Binder design against a DUF1801 domain-containing protein from Nocardioides

Target sequence: MARKFADVESYLASFPDDVRAVLEAVRRAVLRAVPDAEETIAYDMPTYRLDGTALVHFAGWTTFVSLYPMPVFEGALETELAAYRATRGTGRFPLDRPIPYDLIEQVVRAMAAARS

Starting binder: SSEEDRRRFKEILAYILEEFAKILKEISEIAKSDDPDKDDLLEEAVNEFKALVSNFLERNPPKSPNDERLIKEIVEILIKILKYLAELIKRNR

The two are predicted to dock like this:
Amino acid sequence: MARKFADVESYLASFPDDVRAVLEAVRRAVLRAVPDAEETIAYDMPTYRLDGTALVHFAGWTTFVSLYPMPVFEGALETELAAYRATRGTGRFPLDRPIPYDLIEQVVRAMAAARS
Amino acid sequence: SSEEDRRRFKEILAYILEEFAKILKEISEIAKSDDPDKDDLLEEAVNEFKALVSNFLERNPPKSPNDERLIKEIVEILIKILKYLAELIKRNR
């Protein structure tokens, strides 16, 4: 399959400076949660793999960032995530307000911990 | 066994077709909407299909290289269909 982007660096470079800065911060939040993940591009999206399988993807858009998947959690974490829940297990983070990088890190860390 | 391989292939295909139907419904809802982010929501939906199917296949791989090739070809065709539909909707909004 031909890939539009060779790596995450080239993917990020395709965005305007202000959106790129946000996506770089999302990338850092994901890698703080899973420092041992293999970072790659799959299906034209930044993709983070643990133990040979994909854990999470993210994508940038004109007005929001998507996180795939954002599973349903319980308790305080889900209470915080409710505002960012799109359809069918996608997380959506609007660019017109502060991006909750620490919350994204918490989600990815929880997803990694639930594996096994 | 070849019976287990055929059963596995059918299960994978059924999953892919069920997800394709769900994404078609989601795209239809976006098409009917007046959301100012419609173009991006269409592309987000296509990426959701890619992610869901990719994650499923990694956890439920086909038994043979030939079945793996066929599944990948089917997925590529379905993605092309979704992209074409998204483009038509964007042009006619």

All structures and binding effects here are predicted by computation, not measured in a laboratory.

1. Problem: The current lead, replaced only when a variant beats it, begins as the starting binder. Its Ile23 (helix 1) grazes target Arg88, and Leu41 (helix 2) rests on target Phe64 and Arg92. Is p.Ile23Ala + p.Leu41Phe predicted to hurt binding? Solution: Yes, predicted binding suffers. Both positions keep their partners, and although binder Glu44 leaves target Thr90, the contacts offer no clear explanation.

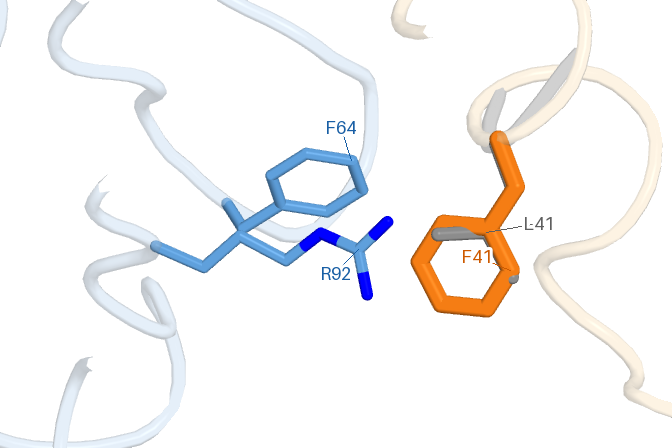
Binder p.Leu41Phe beside target Phe64 and Arg92, with the old side chain gray, the new one orange and target residues blue. These views use one predicted model apiece and draw its polar contacts as dashes; only those that persist from model to model count as bonds in the text.

2. Problem: At the same positions, where is p.Ile23Gln + p.Leu41Asn predicted to land relative to the current lead? Solution: Below it. Gln23 hydrogen-bonds to target Arg88 and Asn41 to Arg92, but packing on Phe64 disappears. Both variants remove Ile23, which may support the binder's own fold.

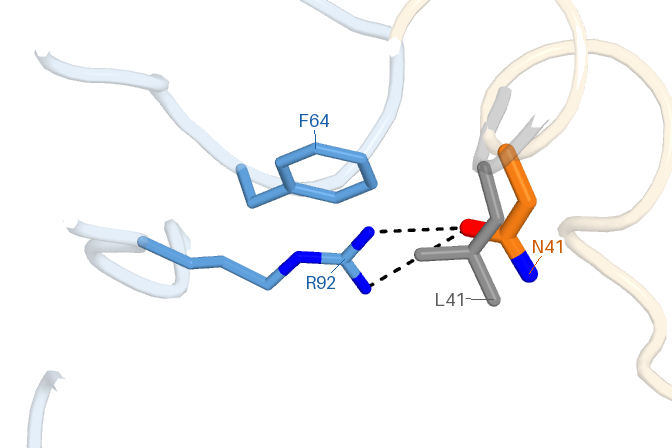
Binder p.Leu41Asn beside target Phe64 and Arg92.

3. Problem: Ser28 (helix 1) has no lasting target contact. Glu58 (helix 2) pairs with target Arg49, touches Thr53 and hydrogen-bonds to the Ala54 backbone. Is p.Ser28Ala + p.Glu58Asp predicted to be harmful or helpful? Solution: Helpful, and it becomes the current lead. Asp58 keeps those interactions and adds packing on Arg49. The shorter acid may fit more snugly, or alanine may steady helix 1.

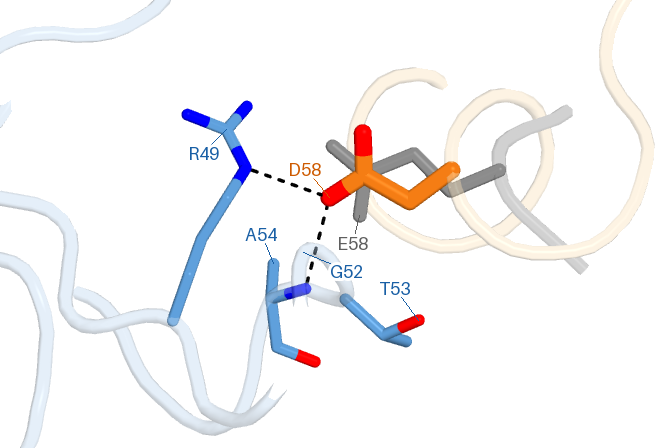
Binder p.Glu58Asp beside target Arg49, Thr53 and Ala54.

4. Problem: In helix 2, Asp40 lies against target Trp61 and Phe64 and hydrogen-bonds to Thr62 and Thr63, while Glu43 touches Trp61. Should p.Asp40Gly + p.Glu43His improve or spoil predicted binding? Solution: It spoils it badly. His43 still meets Trp61, but Gly40 loses the hydrogen bonds, probably releasing the target loop.

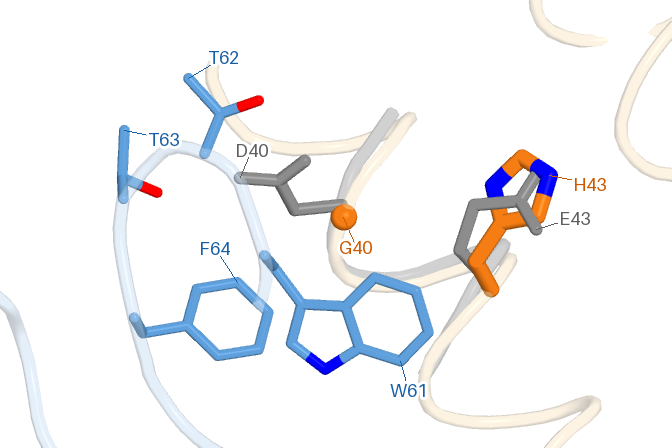
Binder p.Asp40Gly + p.Glu43His beside target Trp61, Thr62, Thr63 and Phe64.

5. Problem: Loop residue Asp37 touches target Thr63. Glu48 (helix 2) contacts target Tyr68 and pairs with Arg88. Is p.Asp37Glu + p.Glu48Trp expected to hurt binding? Solution: Yes, severely. Glu37 only brushes Thr63. Trp48 hydrogen-bonds to Thr90 and the Arg88 backbone but forfeits the salt bridge, and its bulk may suit this polar patch poorly.

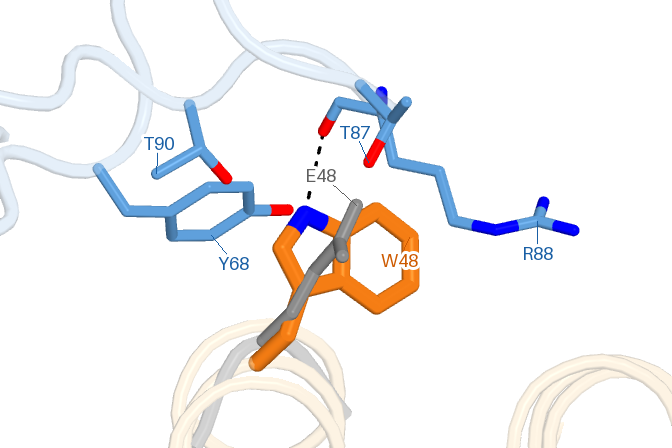
Binder p.Glu48Trp beside target Tyr68, Arg88 and Thr90.

6. Problem: In helix 2, Glu44 sits among target Trp61, Phe64 and Tyr68, hydrogen-bonding to Ser66 and pairing with Arg92. Leu57 grazes target Tyr43. Where does modelling place p.Glu44Phe + p.Leu57Asn? Solution: Far below the current lead. Phe44 keeps the aromatic neighbours but likely leaves their polar groups, Ser66 and Arg92 unsatisfied. Asn57 loses touch with the target.

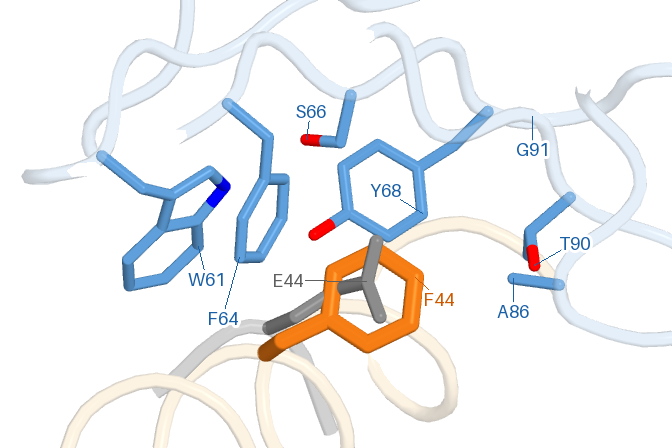
Binder p.Glu44Phe beside target Trp61, Phe64, Ser66 and Tyr68.

7. Problem: Asp37 touches target Thr63, and Asn47 (helix 2) nestles against target Met45, Trp61 and Tyr68. Is p.Asp37Glu + p.Asn47Asp harmful or helpful to the modelled complex? Solution: Neither, so the current lead stands. Similar in shape to asparagine, Asp47 keeps its partners, while Glu37 also reaches Phe64. This tolerance of Glu37 points to Trp48 as the trouble in variant 5.

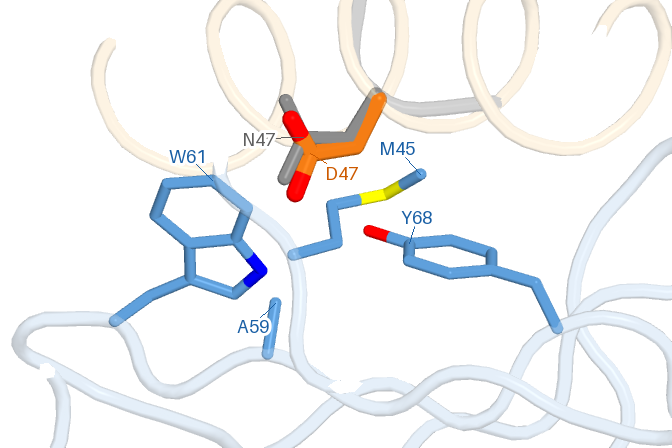
Binder p.Asn47Asp beside target Met45, Trp61 and Tyr68.

8. Problem: Glu43 touches target Trp61, and Glu44 bonds with target Ser66, Tyr68 and Arg92. Does p.Glu43Asp + p.Glu44Asp improve or spoil predicted binding? Solution: It improves it and becomes the current lead. Asp43 stays on Trp61. Asp44 retains those polar partners and adds a hydrogen bond to Trp61, suggesting that a shorter acid fits better, though neither mutation is tested alone.

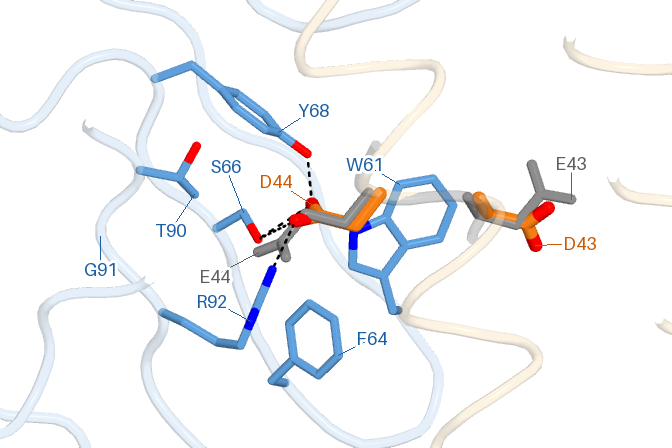
Binder p.Glu43Asp + p.Glu44Asp beside target Trp61, Ser66, Tyr68 and Arg92.

9. Problem: Lys22 (helix 1) lies against the like-charged target Arg88, and Asp44 bonds with target Trp61, Ser66, Tyr68 and Arg92. Would p.Lys22Met + p.Asp44Gly hurt predicted binding? Solution: Yes, greatly. Met22 removes the repulsion, but Gly44 merely skims Trp61 and Tyr68. Losing the polar network probably outweighs any relief.

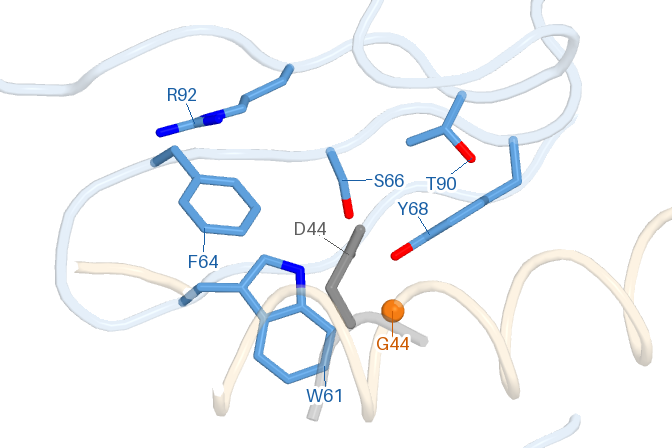
Binder p.Asp44Gly beside target Trp61, Ser66, Tyr68 and Arg92.

10. Problem: Glu26 (helix 1) pairs with target Arg88, and Asn55 (helix 2) hydrogen-bonds to target His57. Where is p.Glu26Asp + p.Asn55Glu predicted to land? Solution: On par with the current lead, which stays. Asp26 keeps its salt bridge, and Glu55 trades His57 for a salt bridge with target Arg115, apparently an even exchange.

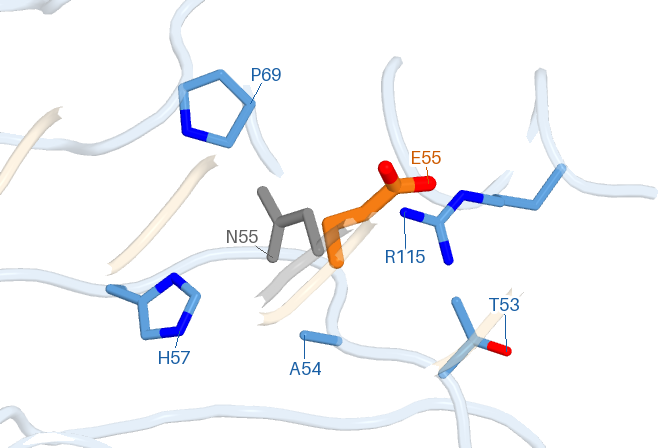
Binder p.Asn55Glu beside target His57 and Arg115.

11. Problem: In helix 2, Ser54 touches target Tyr43, while Arg59 touches target Thr53 and sits near Arg115. Is p.Ser54Ala + p.Arg59Glu computed to be harmful or helpful? Solution: Helpful, and it is carried forward. Both positions keep their packing, and binder Lys83 gains a salt bridge with target Asp44. Removing the repulsion from Arg115 may help, as may a helix-favoring alanine against the tyrosine ring.

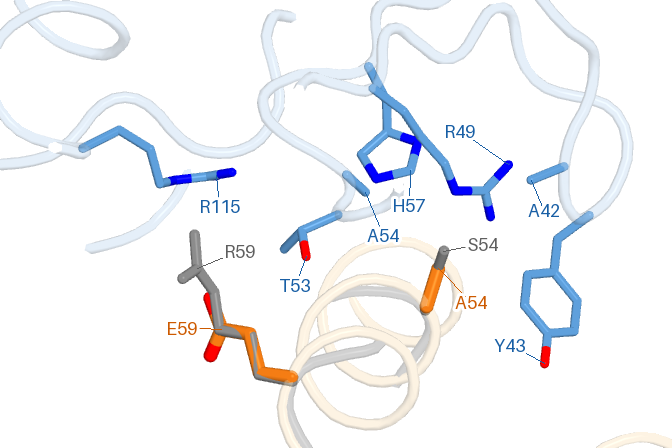
Binder p.Ser54Ala + p.Arg59Glu beside target Tyr43, Thr53 and Arg115.

12. Problem: Ala51 (helix 2) fits against target His57 and Tyr68, and Glu76 (helix 3) touches target Met1. Should p.Ala51Thr + p.Glu76Ile improve or spoil predicted binding? Solution: It spoils it markedly. Ile76 stays on Met1 and Thr51 adds target Met45, but binder Asp58 loses its salt bridge with target Arg49. The branched threonine may crowd a tight spot.

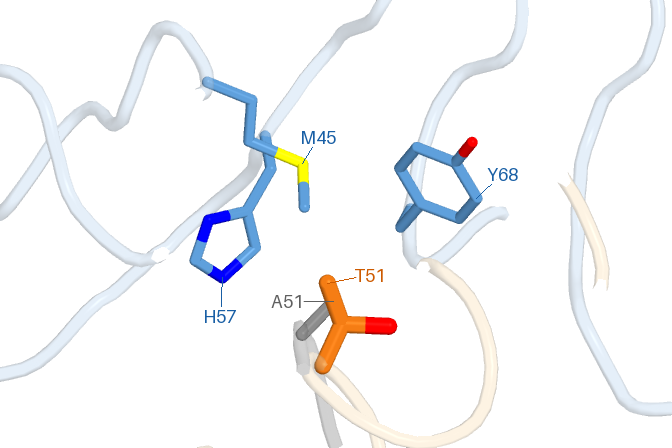
Binder p.Ala51Thr beside target Met45, His57 and Tyr68.

13. Problem: Glu48 now hydrogen-bonds to target Thr87, while Asp58 bonds with target Arg49 and the Ala54 backbone. Is p.Glu48Met + p.Asp58Leu predicted to hurt binding? Solution: Yes. Met48 lies on target Tyr68, Arg88 and Thr90, and Leu58 on Arg49, Thr53 and Ala54. Nonpolar packing seems a poor replacement for the acids' bonds.

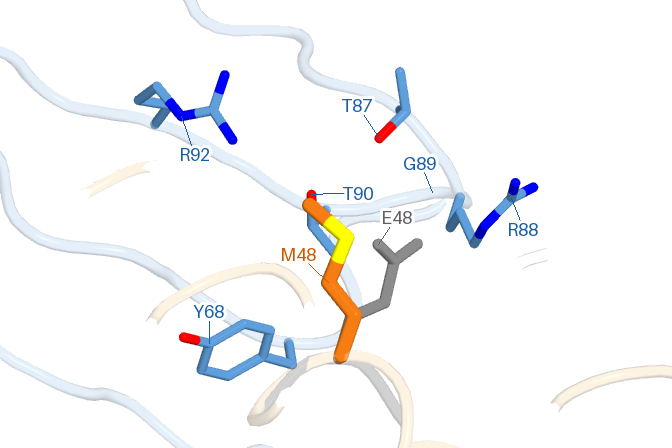
Binder p.Glu48Met beside target Tyr68, Thr87, Arg88 and Thr90.

14. Problem: Binder Ala54 touches target Tyr43, and Glu76 touches target Met1. Where does modelling place p.Ala54Glu + p.Glu76Thr? Solution: Below the current lead. Glu54 gains a salt bridge with target Arg49, but Thr76 leaves Met1 and binder Asp40 loses its bonds to target Thr63. The larger residue at 54 may shift the helix.

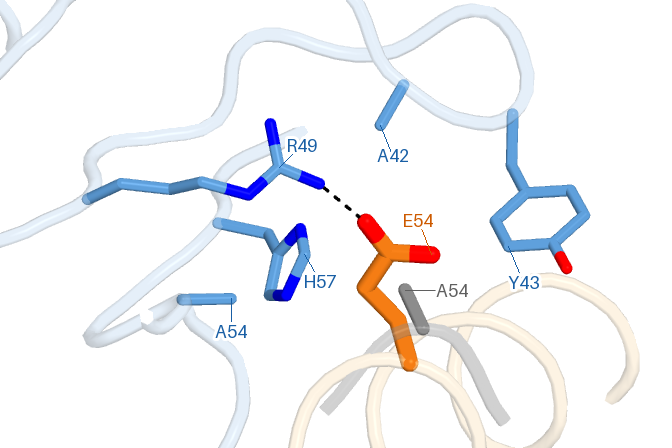
Binder p.Ala54Glu beside target Tyr43 and Arg49.

15. Problem: Asp43 touches target Trp61, and Asn55 hydrogen-bonds to target His57. Is p.Asp43Ala + p.Asn55His harmful or helpful to the modelled complex? Solution: Very harmful. Ala43 still touches Trp61, His55 switches to the target Ala54 backbone, and binder Lys83 parts from target Asp44. The contacts do not readily explain so large a drop.

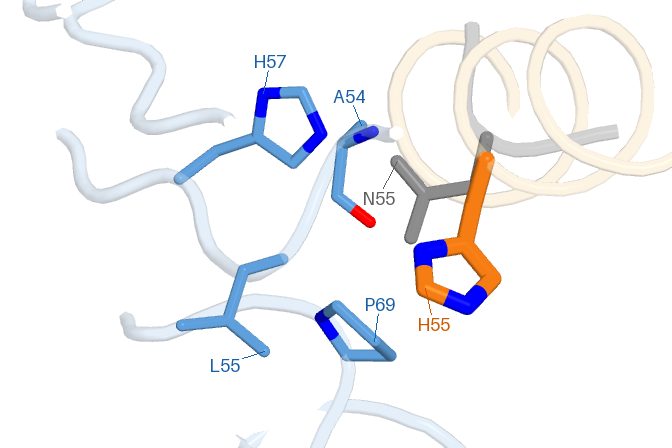
Binder p.Asn55His beside target Ala54 and His57.

16. Problem: Asp40 hydrogen-bonds to the backbone of target Thr62 and Thr63. Lys50 (helix 2) lies on target Tyr43 and Met45 and bonds to the Tyr43 backbone. Does p.Asp40His + p.Lys50Ile improve or spoil predicted binding? Solution: It spoils it. His40 still hydrogen-bonds to Thr62 and Ile50 keeps its packing, but both lose their backbone bonds, a plausible cause.

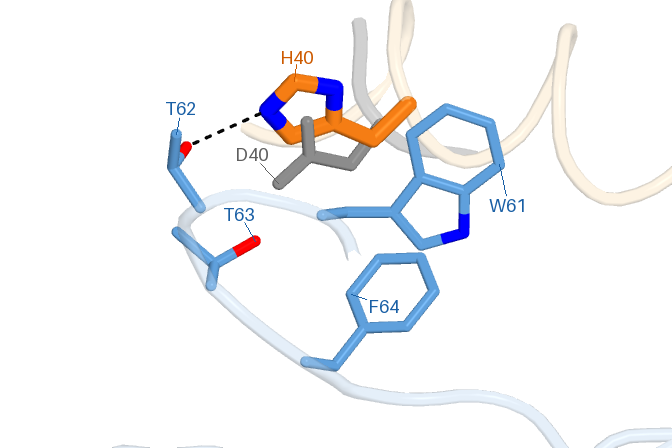
Binder p.Asp40His beside target Trp61, Thr62, Thr63 and Phe64.

17. Problem: Binder Asp44 bonds with target Trp61, Ser66, Tyr68 and Arg92, and Lys50 with the target Tyr43 backbone. Would p.Asp44Asn + p.Lys50Tyr hurt predicted binding? Solution: Yes, heavily. Asn44 keeps its bonds to Ser66 and Tyr68 but not to Trp61 or Arg92, suggesting that charge matters. Tyr50 adds target Ala42 but loses the backbone bond, which may also contribute.

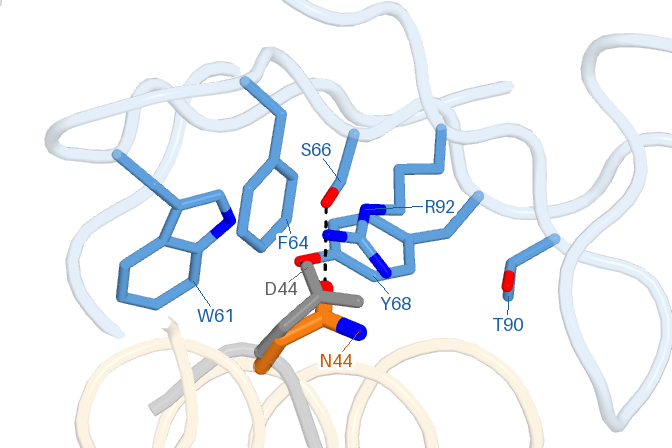
Binder p.Asp44Asn beside target Trp61, Ser66, Tyr68 and Arg92.

18. Problem: Asp43 touches target Trp61, beside binder Asp44 and its polar network. Where is p.Asp43Gly + p.Asp44Thr predicted to land? Solution: Far below the current lead. Thr44 hydrogen-bonds to Trp61 but gives up target Ser66 and Arg92, again implicating the missing carboxylate. Gly43 hardly reaches Trp61 and may loosen the helix.

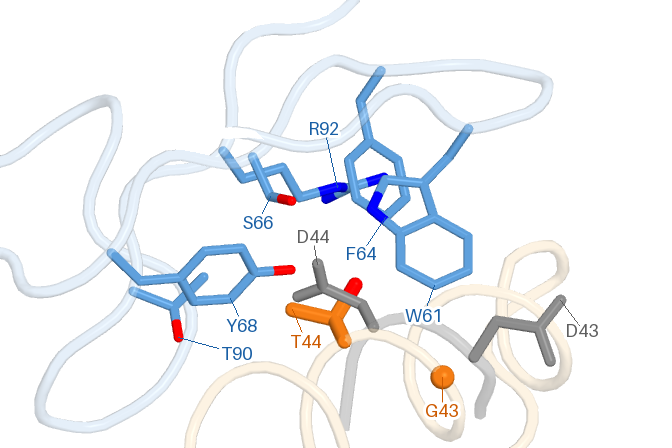
Binder p.Asp43Gly + p.Asp44Thr beside target Trp61, Ser66, Tyr68 and Arg92.

19. Problem: Leu41 rests on target Phe64, and Glu48 hydrogen-bonds to target Thr87. Is p.Leu41Gln + p.Glu48Asp predicted to be harmful or helpful? Solution: Roughly neutral, so the current lead stays. Gln41 keeps the Phe64 contact, while Asp48 pairs with target Arg88 and hydrogen-bonds to Thr90. Either acid seems to serve at 48.

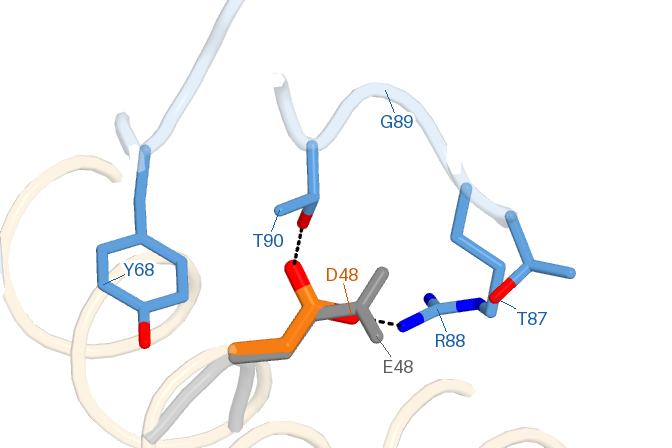
Binder p.Glu48Asp beside target Thr87, Arg88 and Thr90.

The best design is variant 11, predicted to bind far better than the starting binder, with a confidently modelled interface. It carries p.Ser28Ala + p.Glu43Asp + p.Glu44Asp + p.Ser54Ala + p.Glu58Asp + p.Arg59Glu.

Final binder: SSEEDRRRFKEILAYILEEFAKILKEIAEIAKSDDPDKDDLLDDAVNEFKALVANFLDENPPKSPNDERLIKEIVEILIKILKYLAELIKRNR

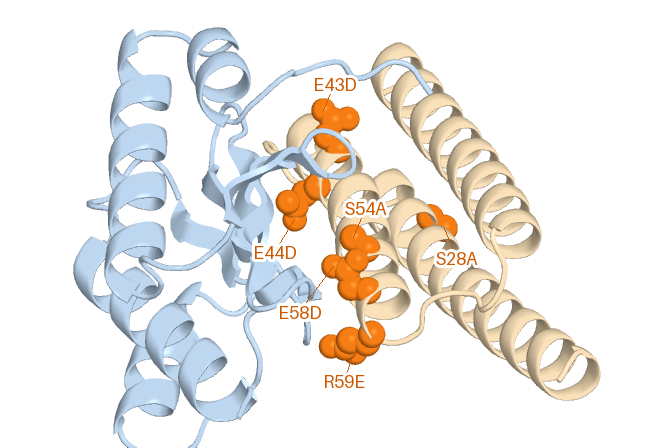
The final complex, with the target pale blue, the binder pale orange and side chains that differ from the start as orange spheres.

The predictions favor a binder whose helix 2 carries the interface with short acids, although paired mutations leave each position's share uncertain. Aspartate at binder position 44 engages target Trp61, Ser66, Tyr68 and Arg92, and every variant with an uncharged residue there fares far worse. Aspartate also suits position 40, against the target's Thr62–Thr63 loop, 43, against Trp61, and 58, opposite Arg49. Either acid works at 48.

Between these anchors, the predictions favor alanine at 51 and 54, against the target's aromatic rings, and lysine at 50, reaching the target Tyr43 backbone. Position 59 appears to prefer glutamate to a positive charge near target Arg115. They disfavor glycine in the contact helix, bulkier residues at 51 or 54, and hydrophobic replacements for the anchoring acids, even when these add packing.